The target is the bacterial hydrogenase assembly chaperone HypC/HupF.

Target sequence: MCIAVPMKIVELNYPMAICEAKGVRREVNLMLLDESNVKVGDYVVVHVGTAIEVIREEEAKKIWELYEEIEALLEEG

Starting antibody Fv, numbered sequentially along each chain: VH: QVQLVQSGAEVKKPGSSVKVSCKASGGTFSYYSYHWVRQAPGQGLEWIGRIATDVDTVNYNQKFKGRATITADKSTSTAYMELSSLRSEDTAVYYCARPSEPGDVVLAYWGQGTLVTVSS VL: QIQLTQSPSSLSASVGDRVTITCSASSSVSNIYWYQQKPGKAPKAWIYYTSNLASGVPSRFSGSGSGTDYTLTISSLQPEDFATYYCQQISITTDTFGGGTKVEIK

The predicted pose of the binder on its target:
């Protein structure tokens, strides 16, 4: 099962970026996003190494809070 | 299982070119970046460059820009590194490597290495 | 662009010794990655994200550091630890390896 996760752009050399979430850095392909719409500091939704959408920081935090809640419930199972 | 199998050793004269191949198996070829790293006898590791195979974007170490050409052939799951205008100091073992997961930055899988000897 | 300076370039140590290897970056980096290489073999990923041991790496290894200064430490050197260790930094444009530290038996 592939899951899409929010990450922050920390380095940018379009169409590639280094993105970070939860202390982990990943090389991310941005070619599905317009170059004019991405910059260092933006949050993107990443699926299998590819960014599919730019999102706001508040949305990124909410998505991560949801994933952490789901993970905690599965570990109690 | 992941394997990176490189082409065989080569002996070259100064001024010529060499093209080393790296055939990948295990996983989807286009999900990964493929890196080239060389090591001269008795020396350390030297990064040459990487190709992001899904977008065919290549980044080069500045030292090799203009001499190195990194490509990939998705139909054969093979990455290539060509080094032109060879000199004796290009004598080295050339490795290809890739990360374990898409987007991972640590080089978990390495080919067996290809010795390229440049001598007159 | 970022240069990594490892020190020492080589060292001789006895089994049981505590060994510390340093990696200094020319400017601040977020993380350092470490590789172990034995003669005639390809490097092996050893430490991820400054301090996380790769699978199968013995707990006598540790990594630490931040900013420009990073270390790899072996708490009690074993015969199988004699190898060359390389640090690496990764950026969107380039990767950089340190010059290596060869650990030899005394």
């Amino acid at each position: 099962m592939c899951i899409a996760v929010p990450m922050k752009i920390v380095e940018l050399n379009y169409p590639m970026a280094i993105c970070e979430a939860k202390g982990v850095r990943r090389e991310v392909n941005l070619m599905l996003l317009d170059e004019s719409n991405v910059k260092v500091g933006d949050y993107v939704v990443v699926h299998v190494g590819t960014a599919i959408e730019v999102i706001r920081e508040e949305e990124a935090k909410k998505i991560w809070e949801l994933y952490e809640e789901i993970e905690a419930l599965l570990e109690e199972g | 299982q992941v394997q990176l199998v490189q082409s065989g050793a080569e002996v070259k004269k100064p001024g010529s070119s060499v093209k080393v191949s790296c055939k990948a198996s295990g996983g989807t070829f286009s999900y990964y970046s493929y890196h080239w790293v060389r090591q001269a006898p008795g020396q350390g590791l030297e990064w040459i460059g990487r190709i992001a195979t899904d977008v065919d974007t290549v980044n080069y170490n500045q030292k090799f820009k203009g001499r190195a050409t990194i490509t990939a052939d998705k139909s054969t799951s093979t990455a290539y590194m060509e080094l032109s205008s060879l000199r004796s100091e290009d004598t080295a073992v050339y490795y290809c490597a890739r990360p374990s997961e898409p987007g991972d930055v640590v080089l978990a899988y390495w080919g067996q290495g290809t010795l390229v000897t440049v001598s007159s | 662009q970022i240069q990594l300076t490892q020190s020492p370039s080589s060292l001789s140590a006895s089994v049981g010794d505590r060994v510390t290897i340093t990696c200094s970056a020319s400017s601040s980096v977020s993380n350092i990655y470490w590789y172990q290489q034995k003669p005639g073999k390809a490097p092996k990923a050893w430490i991820y994200y400054t301090s996380n041991l790769a699978s199968g790496v013995p707990s006598r290894f540790s990594g630490s550091g931040s900013g420009t200064d990073y270390t790899l430490t072996i708490s009690s050197l074993q015969p199988e630890d004699f190898a060359t260790y390389y640090c690496q930094q990764i950026s969107i444009t380039t990767d950089t390896f340190g010059g290596g530290t060869k650990v030899e038996i005394k």

All structures and binding outcomes here are computed predictions, not measurements.

What happens when heavy Asp54Tyr, heavy Glu101Lys and light Ser91Asn are made together? Heavy Asp54 lies against target Asn29 and hydrogen-bonds to it, heavy Glu101 grazes target Arg26, and light Ser91 grazes target Glu11 and Ile18.

The modelled interaction gets weaker, so the starting design remains the current lead. The mutant cannot be placed reliably on the target. A lysine near target Arg26 may be repelled, but its effect is not isolated.

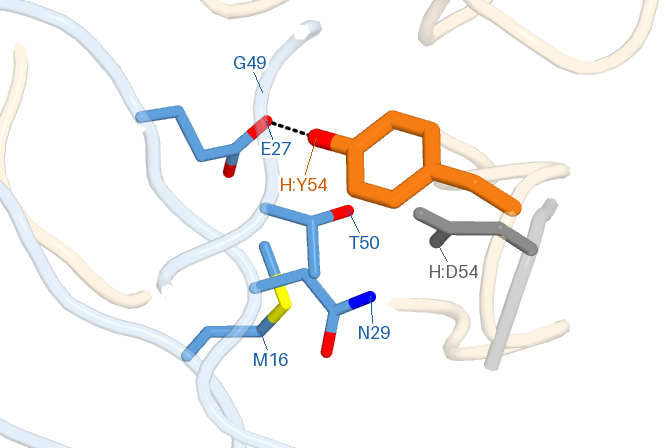
Heavy Asp54Tyr, with the old side chain gray, the new one orange, and target Met16, Glu27 and Asn29 among the residues in blue. Dashes in these pictures mark polar contacts in a single prediction; some don't hold up in repeat predictions, and the text doesn't count them.

Heavy Asp104 forms a salt bridge with target Arg26. What does heavy Asp104Asn do?

It brings a predicted loss and is dropped. No dependable pose emerges, but asparagine keeps roughly the shape of aspartate without its charge, suggesting that attraction to the arginine matters.

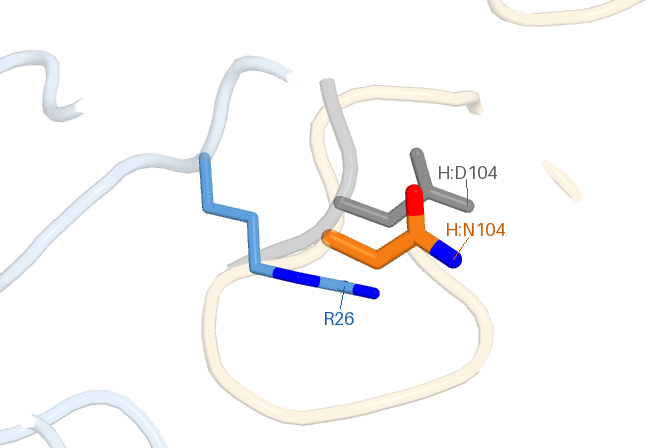
Heavy Asp104Asn beside target Arg26.

How does heavy Asp54Tyr fare alone, replacing the aspartate that hydrogen-bonds to target Asn29?

Computed binding stays about level, and the current lead is kept. The tyrosine rests against target Met16 and Asn29 and hydrogen-bonds to target Glu27, perhaps an even trade. The first mutant's loss therefore probably involves its other substitutions.

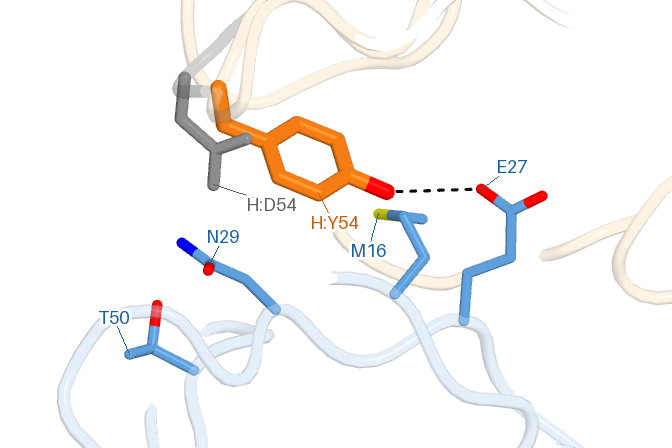
Heavy Asp54Tyr with target Met16, Glu27, Asn29 and Thr50.

What follows from heavy Thr57Trp, Pro102Glu and Val105Tyr? The original residues lie against target Met16, Val48 and Arg26, respectively.

The calculation disfavors this mutant, and it is set aside. Its contacts are uncertain. The large rings may crowd the interface, and a charged glutamate seems a poor partner for nonpolar target Val48.

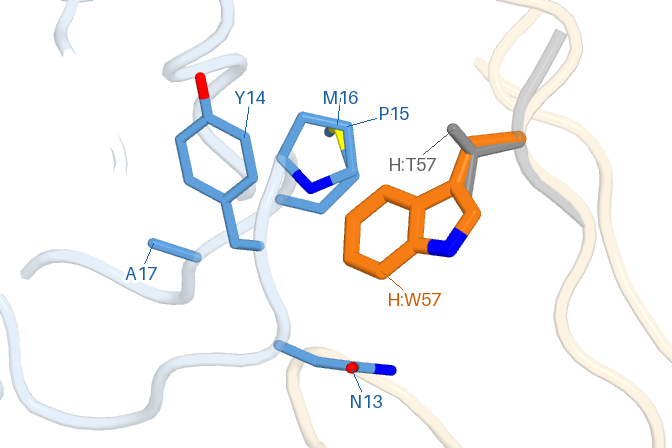
Heavy Thr57Trp, laid onto the current lead's pose, near target Asn13, Pro15 and Met16.

How does the design respond to heavy Arg50His with light Ser30Tyr and Tyr49His? Heavy Arg50 makes a salt bridge to target Glu27. Light Ser30 touches and hydrogen-bonds to target Arg25, while light Tyr49 lies against target Val24 and hydrogen-bonds to the backbone of target Arg25.

Computed binding goes down, and the current lead stands. There is no trustworthy structure to inspect. Histidine, shorter than arginine and mostly neutral, probably cannot keep the salt bridge, and either light substitution could disturb the bonds to target Arg25.

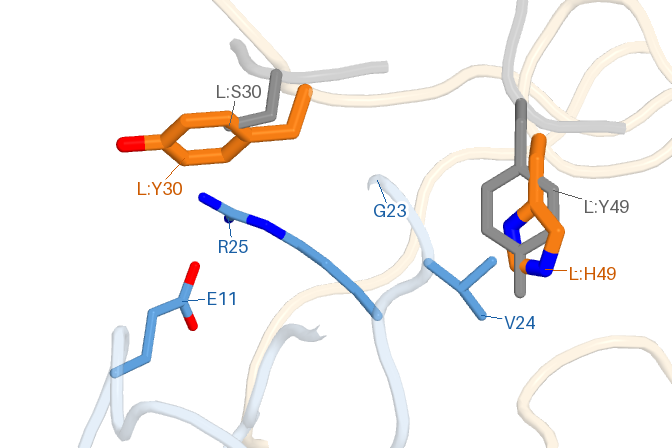
Light Tyr49His and Ser30Tyr with target Glu11, Gly23, Val24 and Arg25.

Heavy Ser33 hydrogen-bonds to target Glu27, heavy Gly103 bonds to the same residue backbone to backbone, and heavy Val105 leans on target Arg26. What comes of heavy Ser33Lys, Gly103Lys and Val105Leu?

The result is a predicted loss, so none is kept. The model finds no convincing placement. Lysines might seem to suit a nearby glutamate, but their long side chains may not fit where serine and glycine approach so closely.

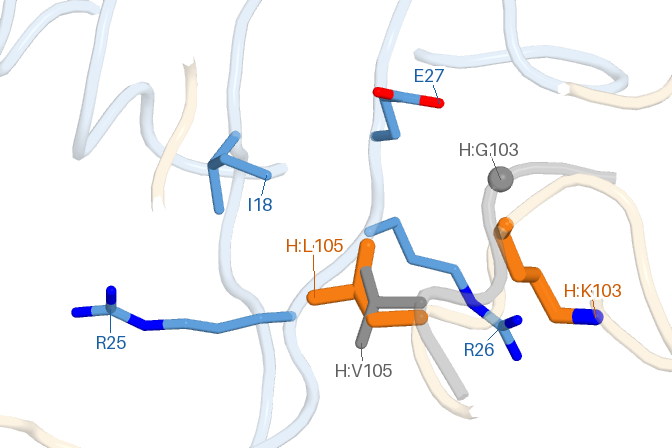
Heavy Gly103Lys and Val105Leu, overlaid on the current lead's pose, with target Ile18, Arg25, Arg26 and Glu27.

What about heavy Gly103Asp alone, given that the glycine meets target Glu27 through a backbone hydrogen bond?

The modelled interaction weakens, and the glycine stays. The mutant's pose is unresolved. Aspartate has the same backbone bonding groups, so the likely trouble is its added bulk, its charge near target Glu27, or its narrower range of backbone angles.

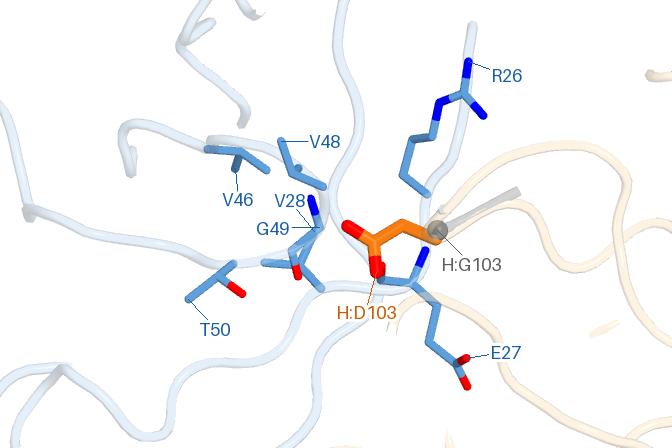
Heavy Gly103Asp, placed on the current lead's pose, near target Arg26, Glu27 and Val48.

What is the effect of light Tyr49Ser, Ser91Ile and Ile92Val? Light Tyr49 engages target Val24 and Arg25, and light Ser91 skims target Glu11 and Ile18. Light Ile92 nestles among target Glu11, Leu12, Asn13, Met16, Ala17 and Ile18, with its backbone hydrogen-bonded to that glutamate.

This combination is disfavored by the calculation and discarded. New contacts cannot be assigned with confidence. Shortening the side chains at light 49 and 92 plausibly gives up packing against the target's strands.

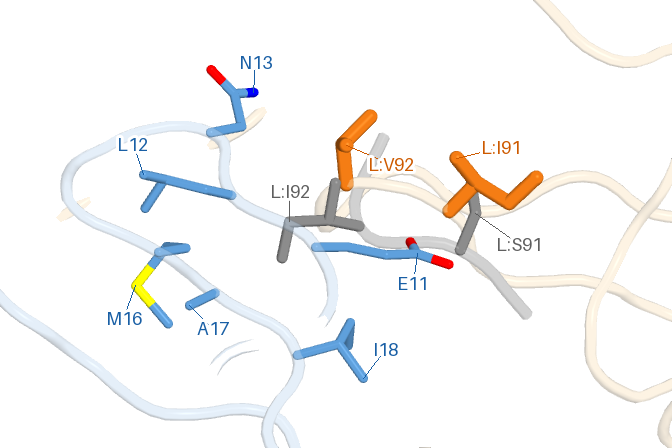
Light Ile92Val and Ser91Ile with target Glu11, Asn13, Met16 and Ile18.

Where do heavy Asp104Ser, light Ile92Met and light Thr94Ser take the design? The aspartate pairs with target Arg26, the isoleucine covers the patch around target Met16 and Ile18, and the threonine has no lasting target contact.

Computed binding falls, leaving the current lead in place. Although the pose is uncertain, removing the charge at heavy 104 could be enough, as heavy Asp104Asn suggests. The methionine cannot be judged separately.

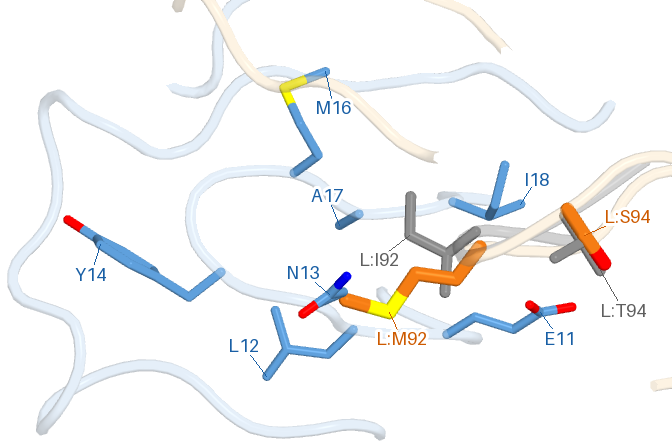
Light Ile92Met and Thr94Ser, superimposed on the current lead's pose, near target Glu11, Asn13, Met16 and Ile18.

What does heavy Asp54Ala do, trimming the side chain that touches and hydrogen-bonds to target Asn29?

The predicted gain is large, and this mutant becomes the current lead. Alanine only brushes target Asn29 and Met31, so new contacts do not explain it. Possibly the aspartate costs more to strip of water than its hydrogen bond repays. Tyrosine also removes the charge, yet gives no predicted gain, so small size seems to matter too.

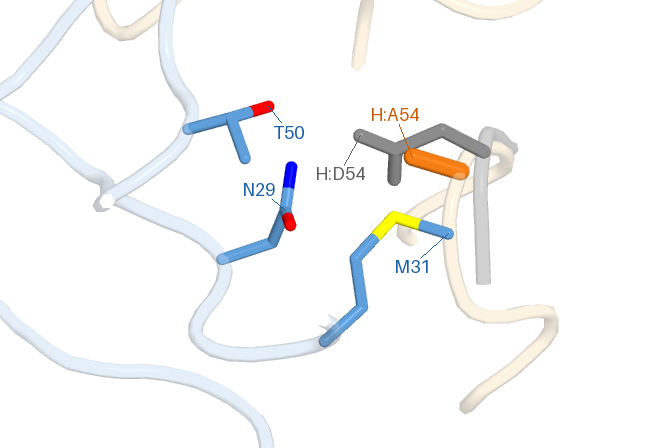
Heavy Asp54Ala with target Asn29, Met31 and Thr50.

With heavy Ala54 in place, how do heavy Gly103Ser, light Tyr49Ile and light Ile92Tyr fare? The glycine bonds to the backbone of target Glu27, the tyrosine meets target Val24 and Arg25, and the isoleucine sits on the patch around target Ile18.

The modelled interaction gets much weaker, and the mutant is dropped. It has no reliable pose. Each substitution alters a residue that hydrogen-bonds to the target, so any of them could contribute.

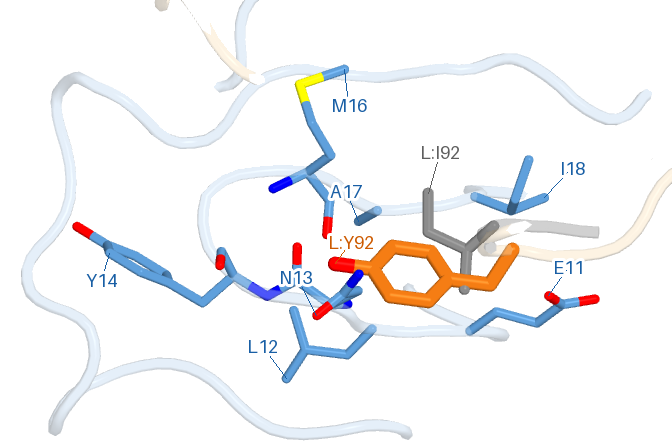
Light Ile92Tyr, laid onto the current lead's pose, near target Glu11, Asn13, Met16 and Ile18.

Heavy Ala108 makes no consistent contact with the target. What results from heavy Ala108Asp?

Computed binding is essentially unchanged, and the current lead keeps its alanine. The aspartate also stays clear of the target, which probably explains why the added charge matters so little.

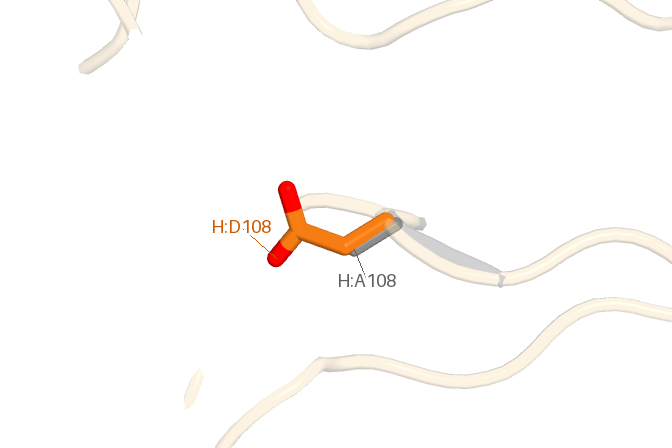
Heavy Ala108Asp, with no target residue near enough to draw.

What happens with heavy Tyr31Asn, Val55Pro and Asp104Asn? In the current lead, heavy Tyr31 rests on target Val48, heavy Val55 touches target Pro15, Met16, Asn29 and Met31, and heavy Asp104 pairs with target Arg26.

A large predicted loss rules this mutant out. The proline keeps the valine's partners, but the asparagines barely reach target Val48 and Arg26. Heavy Ala54 gains a backbone hydrogen bond to target Asn29, while heavy Ala52 and light Ser30 lose their packing against target Met16 and Arg25, respectively. The missing salt bridge and aromatic contact are the likeliest causes.

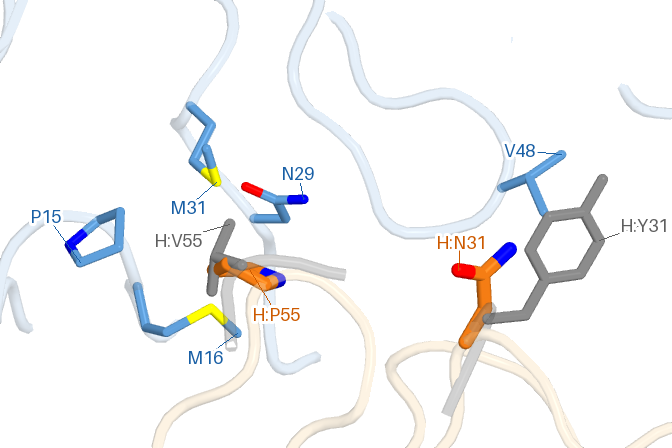
Heavy Val55Pro and Tyr31Asn with target Pro15, Met16, Asn29, Met31 and Val48.

How does the calculation treat heavy Tyr34Phe, heavy Thr57Ala and light Asn31Asp? Heavy Tyr34 has no steady partner on the target, heavy Thr57 now lies against target Pro15, and light Asn31 grazes target Gly23.

It favors them, and all three enter the current lead. The phenylalanine makes no steady target contact, the alanine still meets target Pro15, and the aspartate just reaches target Arg25. A negative charge near that arginine may help, as may less bulk at heavy 57, but the contacts change little and single out no substitution.

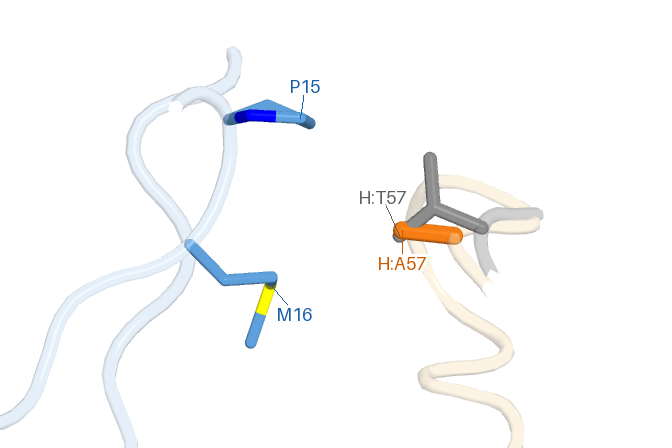
Heavy Thr57Ala beside target Pro15 and Met16.

What do light Tyr49Phe, Ile90Pro and Ile92Trp do together? Light Tyr49 lies against target Val24 and Arg25 and bonds to the latter's backbone. Light Ile90 skims target Glu11, and light Ile92 covers the patch that includes target Leu12 and Ile18.

Computed binding goes down sharply, so the current lead is retained. Phenylalanine, lacking the hydroxyl, keeps only its contact with target Val24. The proline's backbone bonds to target Arg25, and the tryptophan keeps most of the isoleucine's contacts while trading target Leu12 for Glu27. Heavy Val58 and Asn59 gain hydrogen bonds to target Asn13, but heavy Tyr31, Ala52 and Val55 lose their packing against target Val48, Met16 and Asn29, respectively. The antibody may have shifted, with the new bonds failing to repay what is lost.

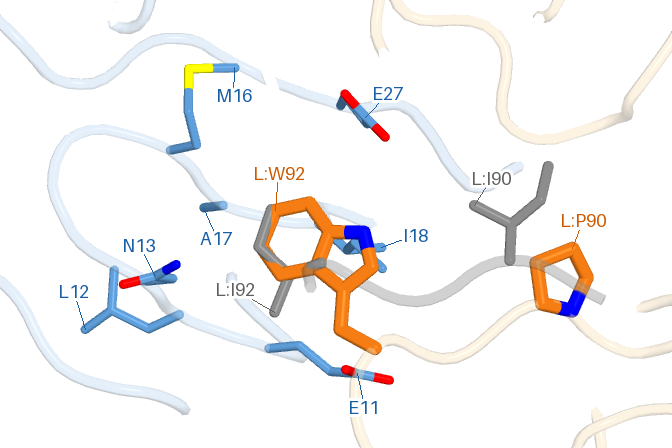
Light Ile92Trp and Ile90Pro near target Glu11, Leu12, Ile18 and Glu27.

Heavy Val55 touches target Pro15, Met16, Asn29 and Met31, whereas heavy Thr53 and Ala108 have no persistent target contact. What comes of heavy Thr53Val, Val55Pro and Ala108Asp?

The modelled interaction gets stronger, making this mutant the current lead. The proline lies against target Pro15, Asn29 and Met31, and the other new residues stay off the target, so contacts offer no clear explanation. Proline may stiffen the loop in a useful shape, or heavy Val53 may support it. Heavy Ala108Asp, neutral alone on an earlier lead, seems a less likely source.

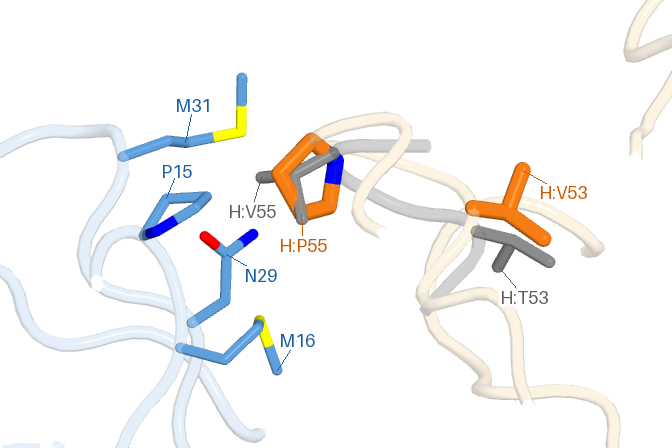
Heavy Val55Pro and Thr53Val with target Pro15, Met16, Asn29 and Met31.

How do heavy Pro102Met, heavy Val105Tyr and light Thr93Tyr fare? Heavy Pro102 rests on target Val48 and hydrogen-bonds through its backbone to target Arg26. Heavy Val105 touches the same arginine, and light Thr93 touches target Asn13.

They are strongly disfavored by the calculation and are not adopted. No pose is reliable enough to read. Losing the proline may loosen the loop, and the tyrosines may be too large. An earlier mutant altering heavy 102 and 105 also shows a predicted loss, though neither position is tested alone.

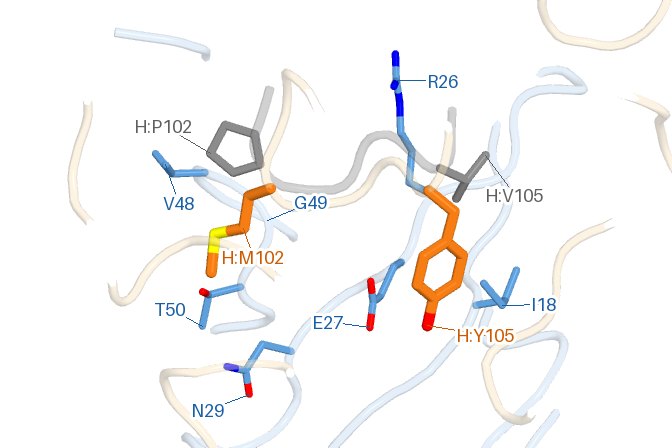
Heavy Val105Tyr and Pro102Met, overlaid on the current lead's pose, near target Arg26, Glu27 and Val48.

The best design overall carries heavy Tyr34Phe, Thr53Val, Asp54Ala, Val55Pro, Thr57Ala and Ala108Asp, together with light Asn31Asp. Its predicted binding is far stronger than that of the start, and its interface is modelled with confidence.

Final sequence: VH: QVQLVQSGAEVKKPGSSVKVSCKASGGTFSYYSFHWVRQAPGQGLEWIGRIAVAPDAVNYNQKFKGRATITADKSTSTAYMELSSLRSEDTAVYYCARPSEPGDVVLDYWGQGTLVTVSS VL: QIQLTQSPSSLSASVGDRVTITCSASSSVSDIYWYQQKPGKAPKAWIYYTSNLASGVPSRFSGSGSGTDYTLTISSLQPEDFATYYCQQISITTDTFGGGTKVEIK

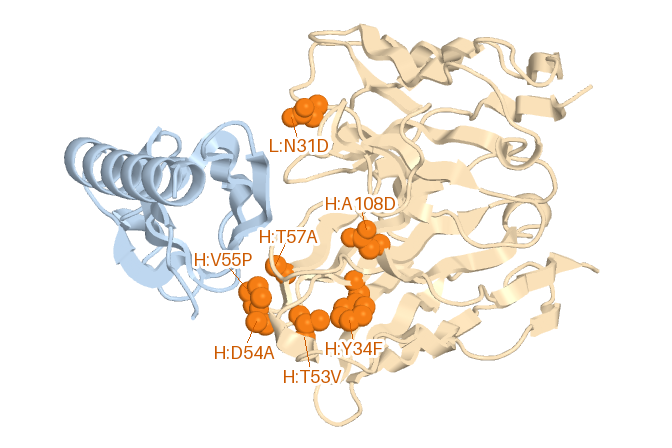
The whole final complex, with the target pale blue, the binder pale orange and the side chains that differ from the start as orange spheres.

The predictions favor a binder that grips the target strand from Val24 to Glu27. Target Glu27 takes a salt bridge from heavy Arg50, a hydrogen bond from heavy Ser33 and a backbone pairing with heavy Gly103. Target Arg26 takes the negative charge of heavy Asp104, packing from heavy Val105 and a backbone bond from heavy Pro102. Light Tyr49 and Ser30 offer hydroxyl groups around target Arg25. Of these, the glycine and aspartate have the firmest support, since replacing either alone lowers computed binding.

Around that strand, the favored designs keep branched, nonpolar light Ile92 on the patch around target Met16 and Ile18, light Thr93 against target Asn13, and the rings of heavy Tyr31 and Pro102 on target Val48. Facing target Pro15, Met16, Asn29 and Met31, the predictions favor compact, uncharged residues: alanine at heavy 52, 54 and 57, and proline at heavy 55. Only heavy Ala54 has a predicted gain shown in isolation.

The calculations argue against adding a side chain at heavy 103 or removing the charge at heavy 104. Less certainly, because those substitutions come in groups, they also disfavor replacing light Tyr49 or Ile92 and putting large aromatic rings where smaller residues already fit.